# Nanobody edits against the Spt6 SH2 domain

The target was the SH2 domain of the transcription elongation factor Spt6 from *Emericella nidulans*. The site centred on an exposed loop, together with the domain's N-terminus and nearby strand and helix residues.

Target: PLFRPFNSTQAVEFLGSQSRGDVVIRPSSKGPDHLAVTWKVADGIFQHIDVLELDKENEFSVGRTLKVGGRFTYSDLDDLIFNHVKAMAKKVDEMMLHEKY

Starting nanobody: QVQLVESGGGLVQTGDSLRLSCAASGRTFSINSMGWFRQAPGKERELVAAIGVRYGRTYYADFAKGRFTISRDNAKNMLYLRMSSLKPEDTAVYYCAAGTSPRGGLKEEDYTYWGQGTQVTVSS

Here is the predicted structure of the unmutated complex.
């Protein structure tokens, strides 16, 4: 996944043509200490995840600590994507498999 | 270990657009950020724009916002700066720079490798 200079609408539009499970990392309207992750959950279904960046050296740097939802803490973007977003995607996949059968 | 070579500079008119290119070669896997700096005569070298290699996060100096776009082609190890609505104040030598810090940086000191620069001159 890459940072894109998208707002939430542009992120959804871009992801519309991408695969389920794909993500975009983007600026947040909440300011330079925030970023957002937009995730394509399924066709036509998207989730926007607000990420608070802590211990930033400057507004270009990714924060040394990333917080989601006030309770979840991650050490970098790889940790957040793998252990938050991909984990949720796996649960959605399991739900869809059970519904099919 | 990393060589950076800029190209694309020249003489242009106020209002014109220009694209600068920077070819990176050597041990490029160690690069975590890249940027463009510029230095006008009698002034200190200043950051124009920066881009992170892994995730592509960008930063622009205030004078560059809305007019300049930094981008990178990973497959070709190329860094670009598209400059539009150029003004005489943009006249400077433009330098490509690369840094090894995984956090990136906005200061000259954060960048390890430097090109020799390409001149951009914007006439009235």

Numbering is sequential along each chain rather than by an antibody scheme. The nanobody met target loop K56–V62 with all three CDRs, while CDR2 also reached target P1–F3, E53, L77 and D78. All structures and effects on binding were computed, not measured. Each mutant was made from, and compared with, the best design so far.

## G52P/R57Y

In CDR2, G52 grazed target F60. Binder R57 lay against target F3 and F60, formed a salt bridge with E53 and hydrogen-bonded to the S61 backbone, close to the like-charged K56. Computed binding fell sharply, and the mutant could not be placed reliably. Tyrosine cannot supply the salt bridge and proline restricts the backbone, so either edit could have contributed.

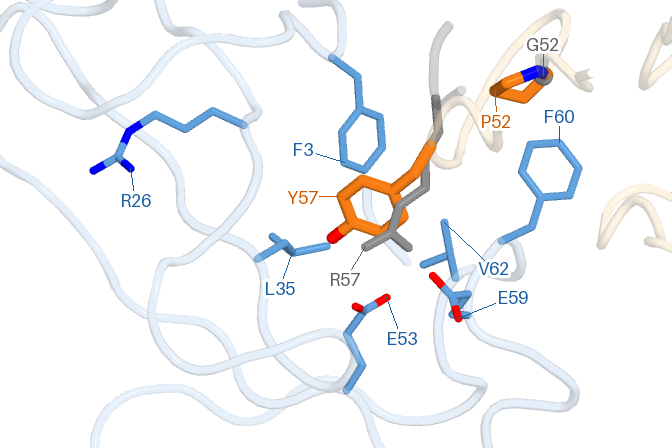
G52P/R57Y on the earlier pose near target F3, E53 and F60, with old side chains gray, new ones orange and target residues blue. Dashes in these pictures mark polar contacts in a single prediction; the text counts only contacts that most of the models share.

## Y55I/R57L

Y55, in CDR2, contacted target P1, F3, I25 and L77 and hydrogen-bonded to D78 and the F3 backbone. Binder R57 paired with target E53. The predicted effect was strongly negative, with no dependable pose. Both replacements are aliphatic, so the loss of polar side-chain contacts was a plausible cause.

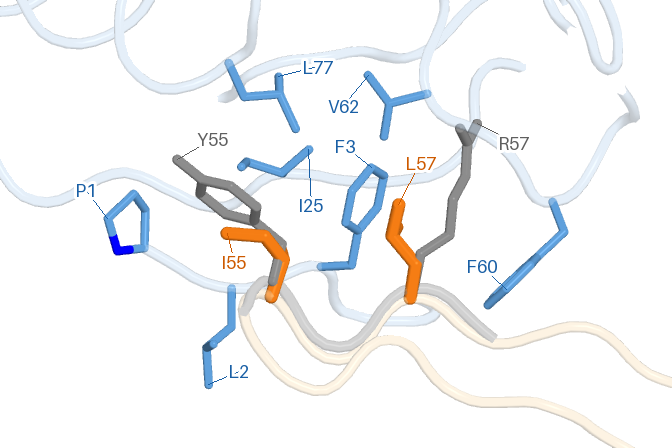
Y55I/R57L on the earlier pose near target F3, I25, F60 and L77.

## G56R

Binder G56, in CDR2, made only glancing contact with target F3. Computed binding was essentially unchanged, and the edit was not kept. The arginine was equally peripheral, suggesting that it had room but no partner. Binder R103 gained a backbone hydrogen bond with target N58, while Y55 lost its contacts with target I25 and D78.

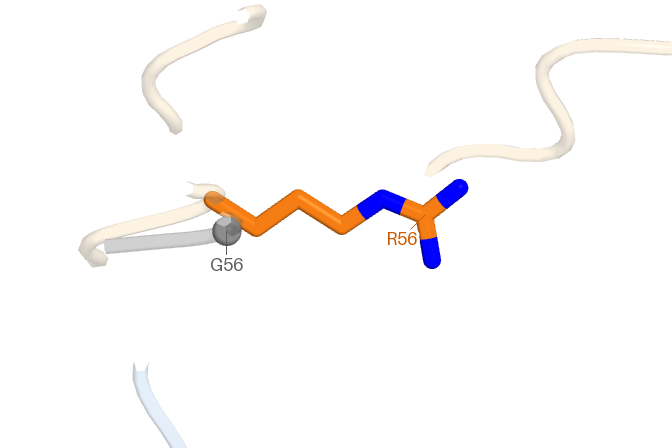
G56R, with no target residue close enough to be drawn.

## R54K/S101R

R54, in CDR2, formed a salt bridge with target D78, whereas S101, in CDR3, had no stable target contact. Computed binding went up, and this mutant became the best design so far. K54 only brushed target P1 and L2, R101 found no steady partner, and binder Y55 no longer lay against target P1 or I25. The D78 salt bridge therefore seemed dispensable, but the contacts did not explain the gain, and neither edit was tested alone.

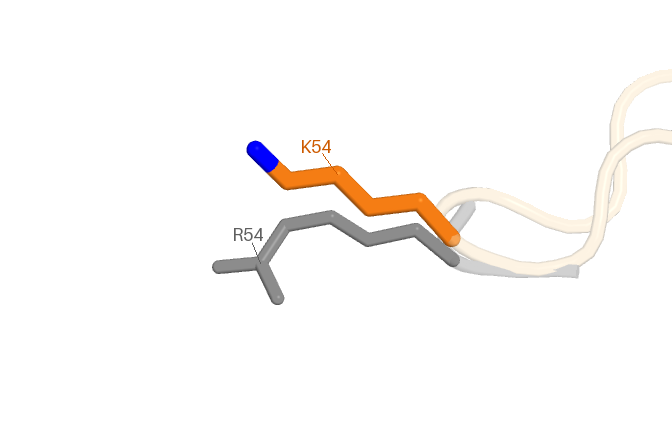
R54K, with the old binder laid onto the new pose and no target residue in range.

## T58A

Binder T58, in CDR2, lightly touched target F60. The predicted effect was neutral, and threonine was retained. Alanine made no lasting contact, so the threonine's hydroxyl and methyl groups probably contributed little.

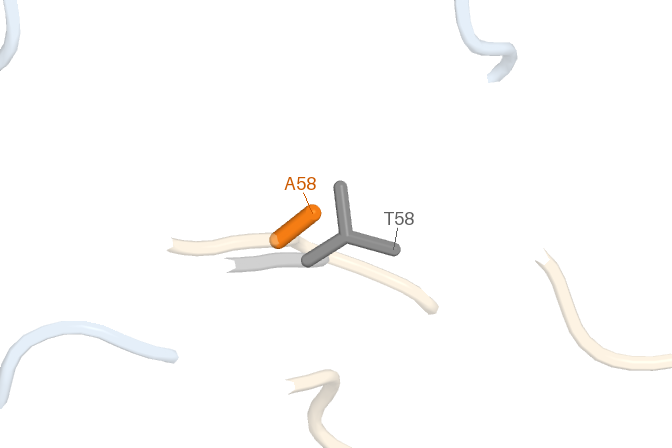
T58A, with no target residue close enough to be drawn.

## A50G/L106G

A50, in CDR2, rested against target F60, and L106, in CDR3, against target E59 and F60. Computed binding went down, and the pose became uncertain. The glycines removed nonpolar surface around the F60 ring and may have loosened the backbone, although their separate effects were unknown.

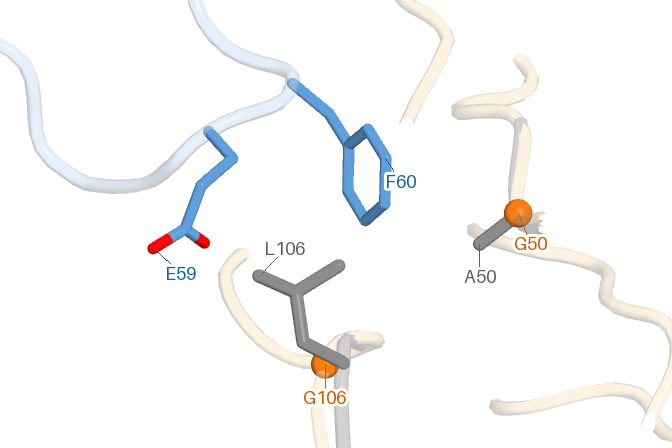
A50G/L106G on the earlier pose near target E59 and F60.

## R57N/L106V

Binder R57 spanned target F3 and F60 to reach E53, while L106 covered target E59 and F60. The predicted effect was negative. N57 still touched target F3 and hydrogen-bonded to the F60 backbone, but the salt bridge was gone. V106 kept only the F60 contact, and binder Y59 gained a hydrogen bond to target E59. The new hydrogen bonds apparently did not compensate for the lost contacts.

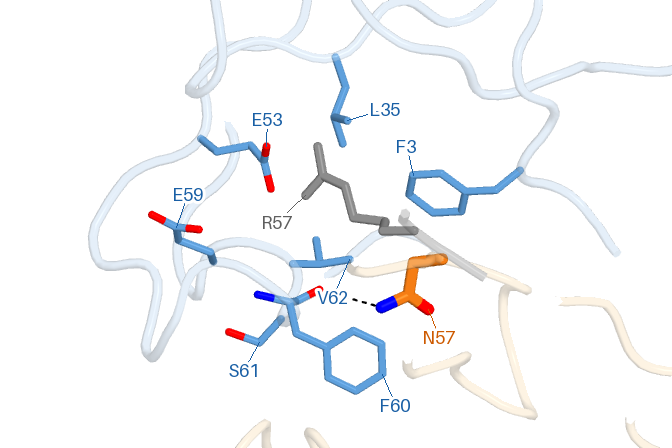
R57N near target F3, E53, F60 and S61.

## Y55Q

Binder Y55 now lay against target F3, S61, V62 and L77, with a main-chain hydrogen bond to F3. Computed binding stayed about level, and tyrosine was kept. Q55 instead contacted target L35 and V62 and hydrogen-bonded to the F60 backbone. Binder R57 lost its packing on target F3, but binder R57, N74 and R103 gained hydrogen bonds to the backbones of target P32, F3 and S75, respectively. This rearrangement may have offset the loss of the ring.

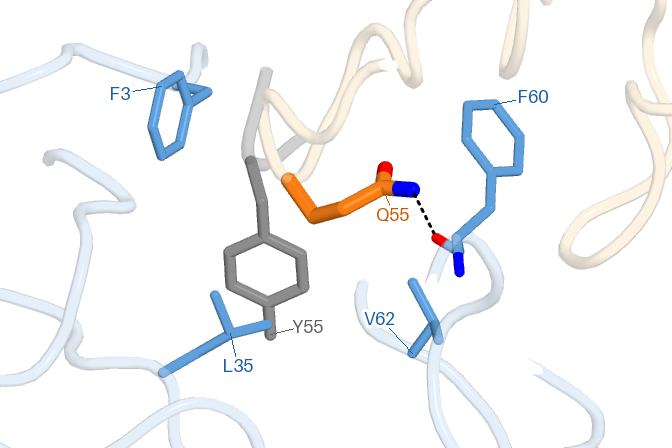
Y55Q near target F3, L35, F60 and V62, with the old binder laid onto the new pose.

## R57Y/Y59L

Binder R57 held the salt bridge to target E53, and binder Y59, also in CDR2, by now only skimmed target F60. Computed binding dropped steeply, and no trustworthy pose emerged. The arginine had far more contacts to lose, making R57Y the likelier cause, although this pair did not isolate it.

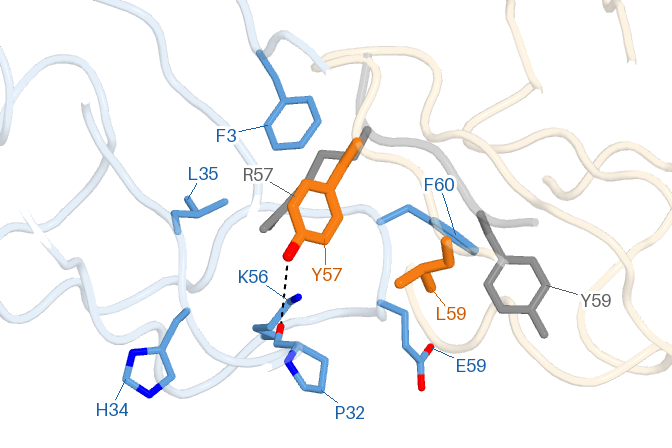
R57Y/Y59L near target F3, K56, E59 and F60.

## G52L

Binder G52 sat at the edge of target F60. The predicted effect was negligible, and the edit was not carried forward. Leucine packed against F60, so the position appeared to have room for a larger side chain, but the added contact brought no computed benefit.

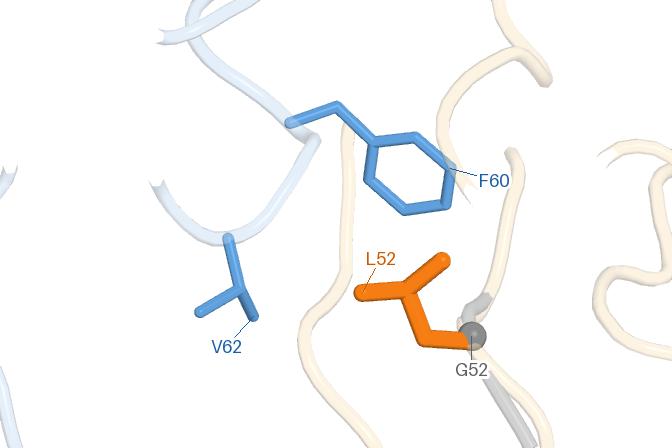
G52L near target F60 and V62, with the old binder laid onto the new pose.

## R57Y

This mutant changed only the binder arginine that touched target F3, F60, E53 and the S61 backbone. The predicted effect was large and negative, leaving no reliable pose. R57Y alone was thus enough to account for the losses in both double mutants that contained it. An aromatic ring probably could not replace the arginine's charge and flexible reach.

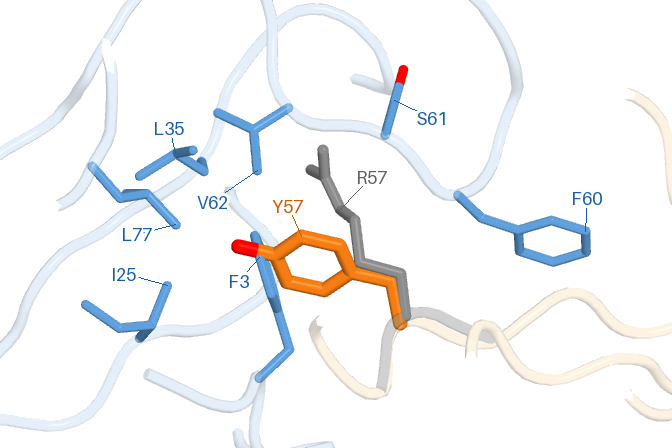
R57Y on the earlier pose near target F3, L35, F60 and S61.

## R57W

Tryptophan was placed at the same binder position, where arginine lay against target F3 and F60 and paired with E53. Computed binding went far down, and the complex was not confidently modelled. Although indole offers a broad surface and a hydrogen-bond donor, it is rigid and uncharged, and presumably shared tyrosine's limitations.

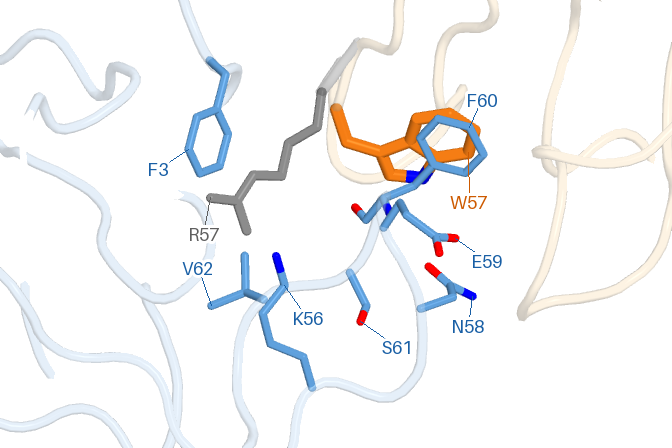
R57W on the earlier pose near target F3, K56, F60 and S61.

## Y59P/D110S

Binder Y59 had marginal contact with target F60, and D110, in CDR3, had no steady partner. The predicted effect was positive, and both edits joined R54K/S101R in the best design so far. P59 packed against target F60, while S110 remained off the interface. Binder R103 and G104 gained backbone hydrogen bonds with target N58. The compact proline may have let the target loop settle closer, or removing a negative charge may have helped near that acidic loop; the edits were not separated.

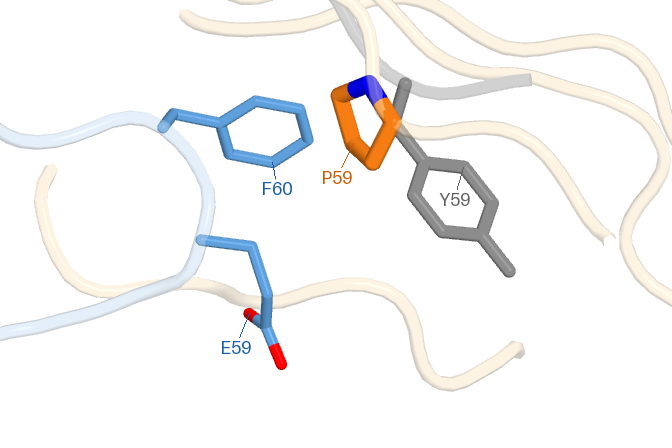
Y59P near target E59 and F60.

## A50F/Y55D

Binder A50 lay against target F60, and Y55 against target F3, S61, V62 and L77. Computed binding declined severely, with no credible pose. Phenylalanine could have crowded F60, while aspartate put a short, charged side chain in largely nonpolar surroundings. Either could explain the result.

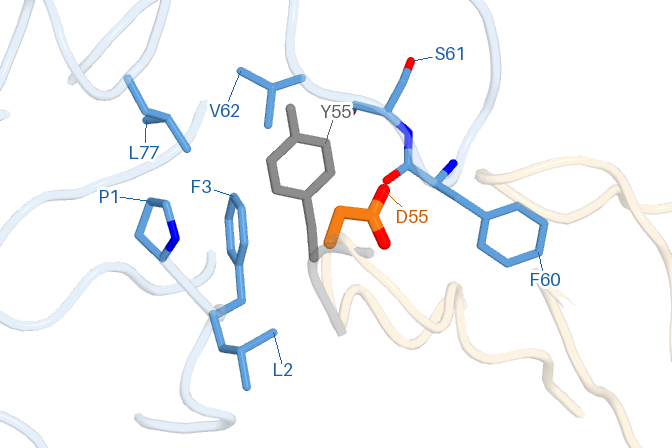
Y55D on the earlier pose near target F3, S61, V62 and L77.

## Y55I

Here only binder Y55 was replaced, at its contact with target F3, S61, V62 and L77. The predicted effect was strongly negative, and the pose was unresolved. Since glutamine had been tolerated in an earlier background, loss of the ring was an insufficient explanation. Isoleucine's β-branching may have disturbed the CDR2 backbone, or the position may need the reach and polar tip shared by tyrosine and glutamine.

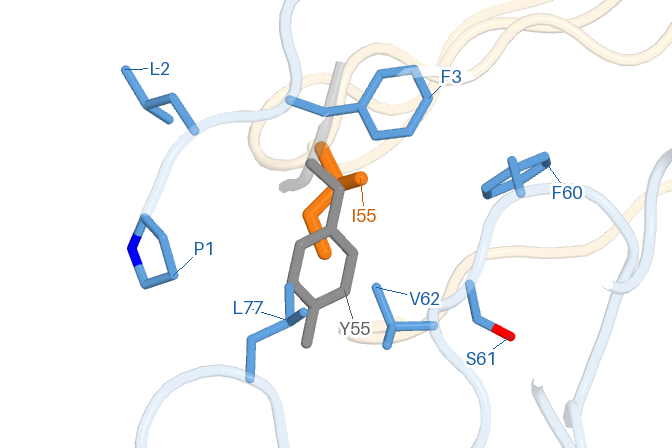
Y55I near target F3, S61, V62 and L77.

## L106V

Binder L106 contacted target E59 and F60. Computed binding rose, and valine was carried into the best design so far. V106 preserved both contacts and added a backbone hydrogen bond with target E59, perhaps because the shorter side chain allowed a closer approach. This pointed to R57N as the liability in R57N/L106V, although that mutant had lacked Y59P/D110S.

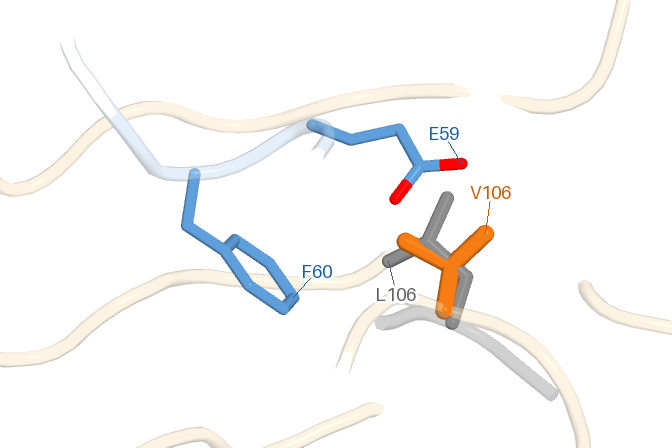
L106V near target E59 and F60.

## R57E

Binder R57 now hydrogen-bonded to the backbone of target H34 as well as S61, and still paired with E53 near K56. The predicted effect was heavily negative, and no convincing pose was found. Glutamate might have complemented target K56, but it would repel E53 and cannot donate the arginine's hydrogen bonds, which probably mattered more.

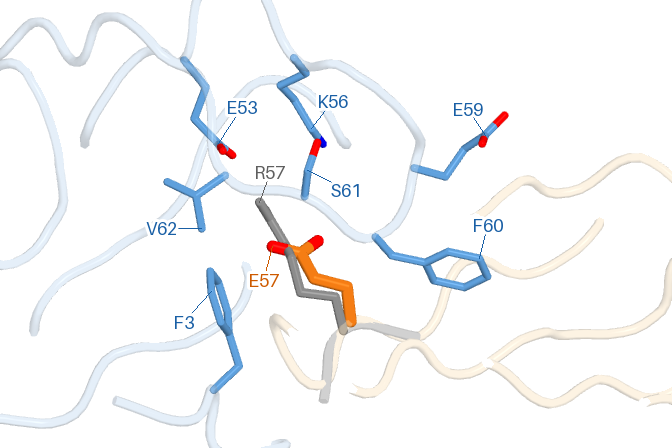
R57E on the earlier pose near target E53, K56, F60 and S61.

## A50W/G104H

Binder A50 touched target F60, and G104, in CDR3, made a backbone hydrogen bond with target N58. Computed binding went down substantially, and the placement was unreliable. Tryptophan may have overfilled the space beside F60, or histidine may have distorted a backbone suited to glycine. Neither edit was tested singly.

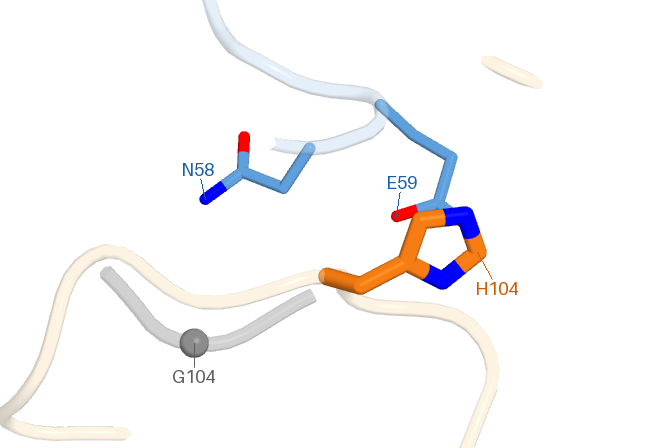
G104H on the earlier pose near target N58 and E59.

## Final design and preferences of the target

The best design overall carried R54K/Y59P/S101R/L106V/D110S. Its predicted binding was far stronger than that of the starting nanobody, and its interface was modelled with confidence.

Final nanobody: QVQLVESGGGLVQTGDSLRLSCAASGRTFSINSMGWFRQAPGKERELVAAIGVKYGRTPYADFAKGRFTISRDNAKNMLYLRMSSLKPEDTAVYYCAAGTRPRGGVKEESYTYWGQGTQVTVSS

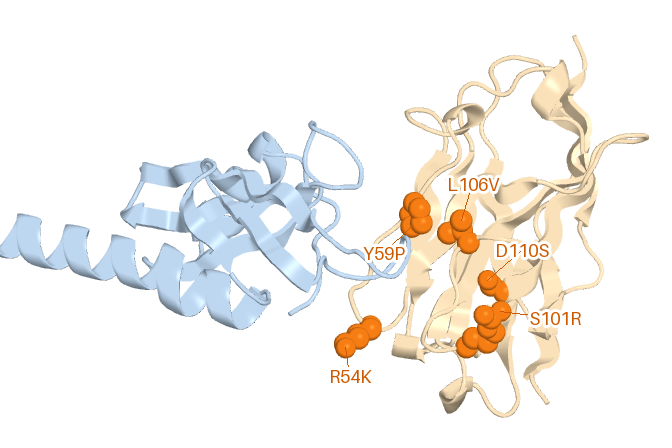
The final complex, with the target pale blue, the binder pale orange and side chains that differ from the start as orange spheres.

The predictions favored surrounding target F60 with compact binder side chains, namely S33 in CDR1, A50, P59 and V106, together with the long arm of R57. Valine was preferred to leucine at binder position 106. Every mutant with glycine or an aromatic residue at position 50 fared worse, though always alongside another edit. CDR3 held the target loop through backbone hydrogen bonds from R103 and G104 to N58 and from V106 to E59, plus a salt bridge from R103 to target E57.

The clearest predicted preference was for arginine at binder position 57, where it packed on target F3 and F60, paired with E53 and hydrogen-bonded to the target backbone. Aromatic and acidic replacements were strongly disfavored, and leucine and asparagine also lost ground in double mutants. Binder position 55 favored tyrosine or glutamine beside target V62, but not isoleucine. Positions 52, 56 and 58 tolerated the single edits tried without gain. Overall, the predictions favored preserving R57 and a long, polar-tipped residue at position 55 while fitting small side chains closely around target F60.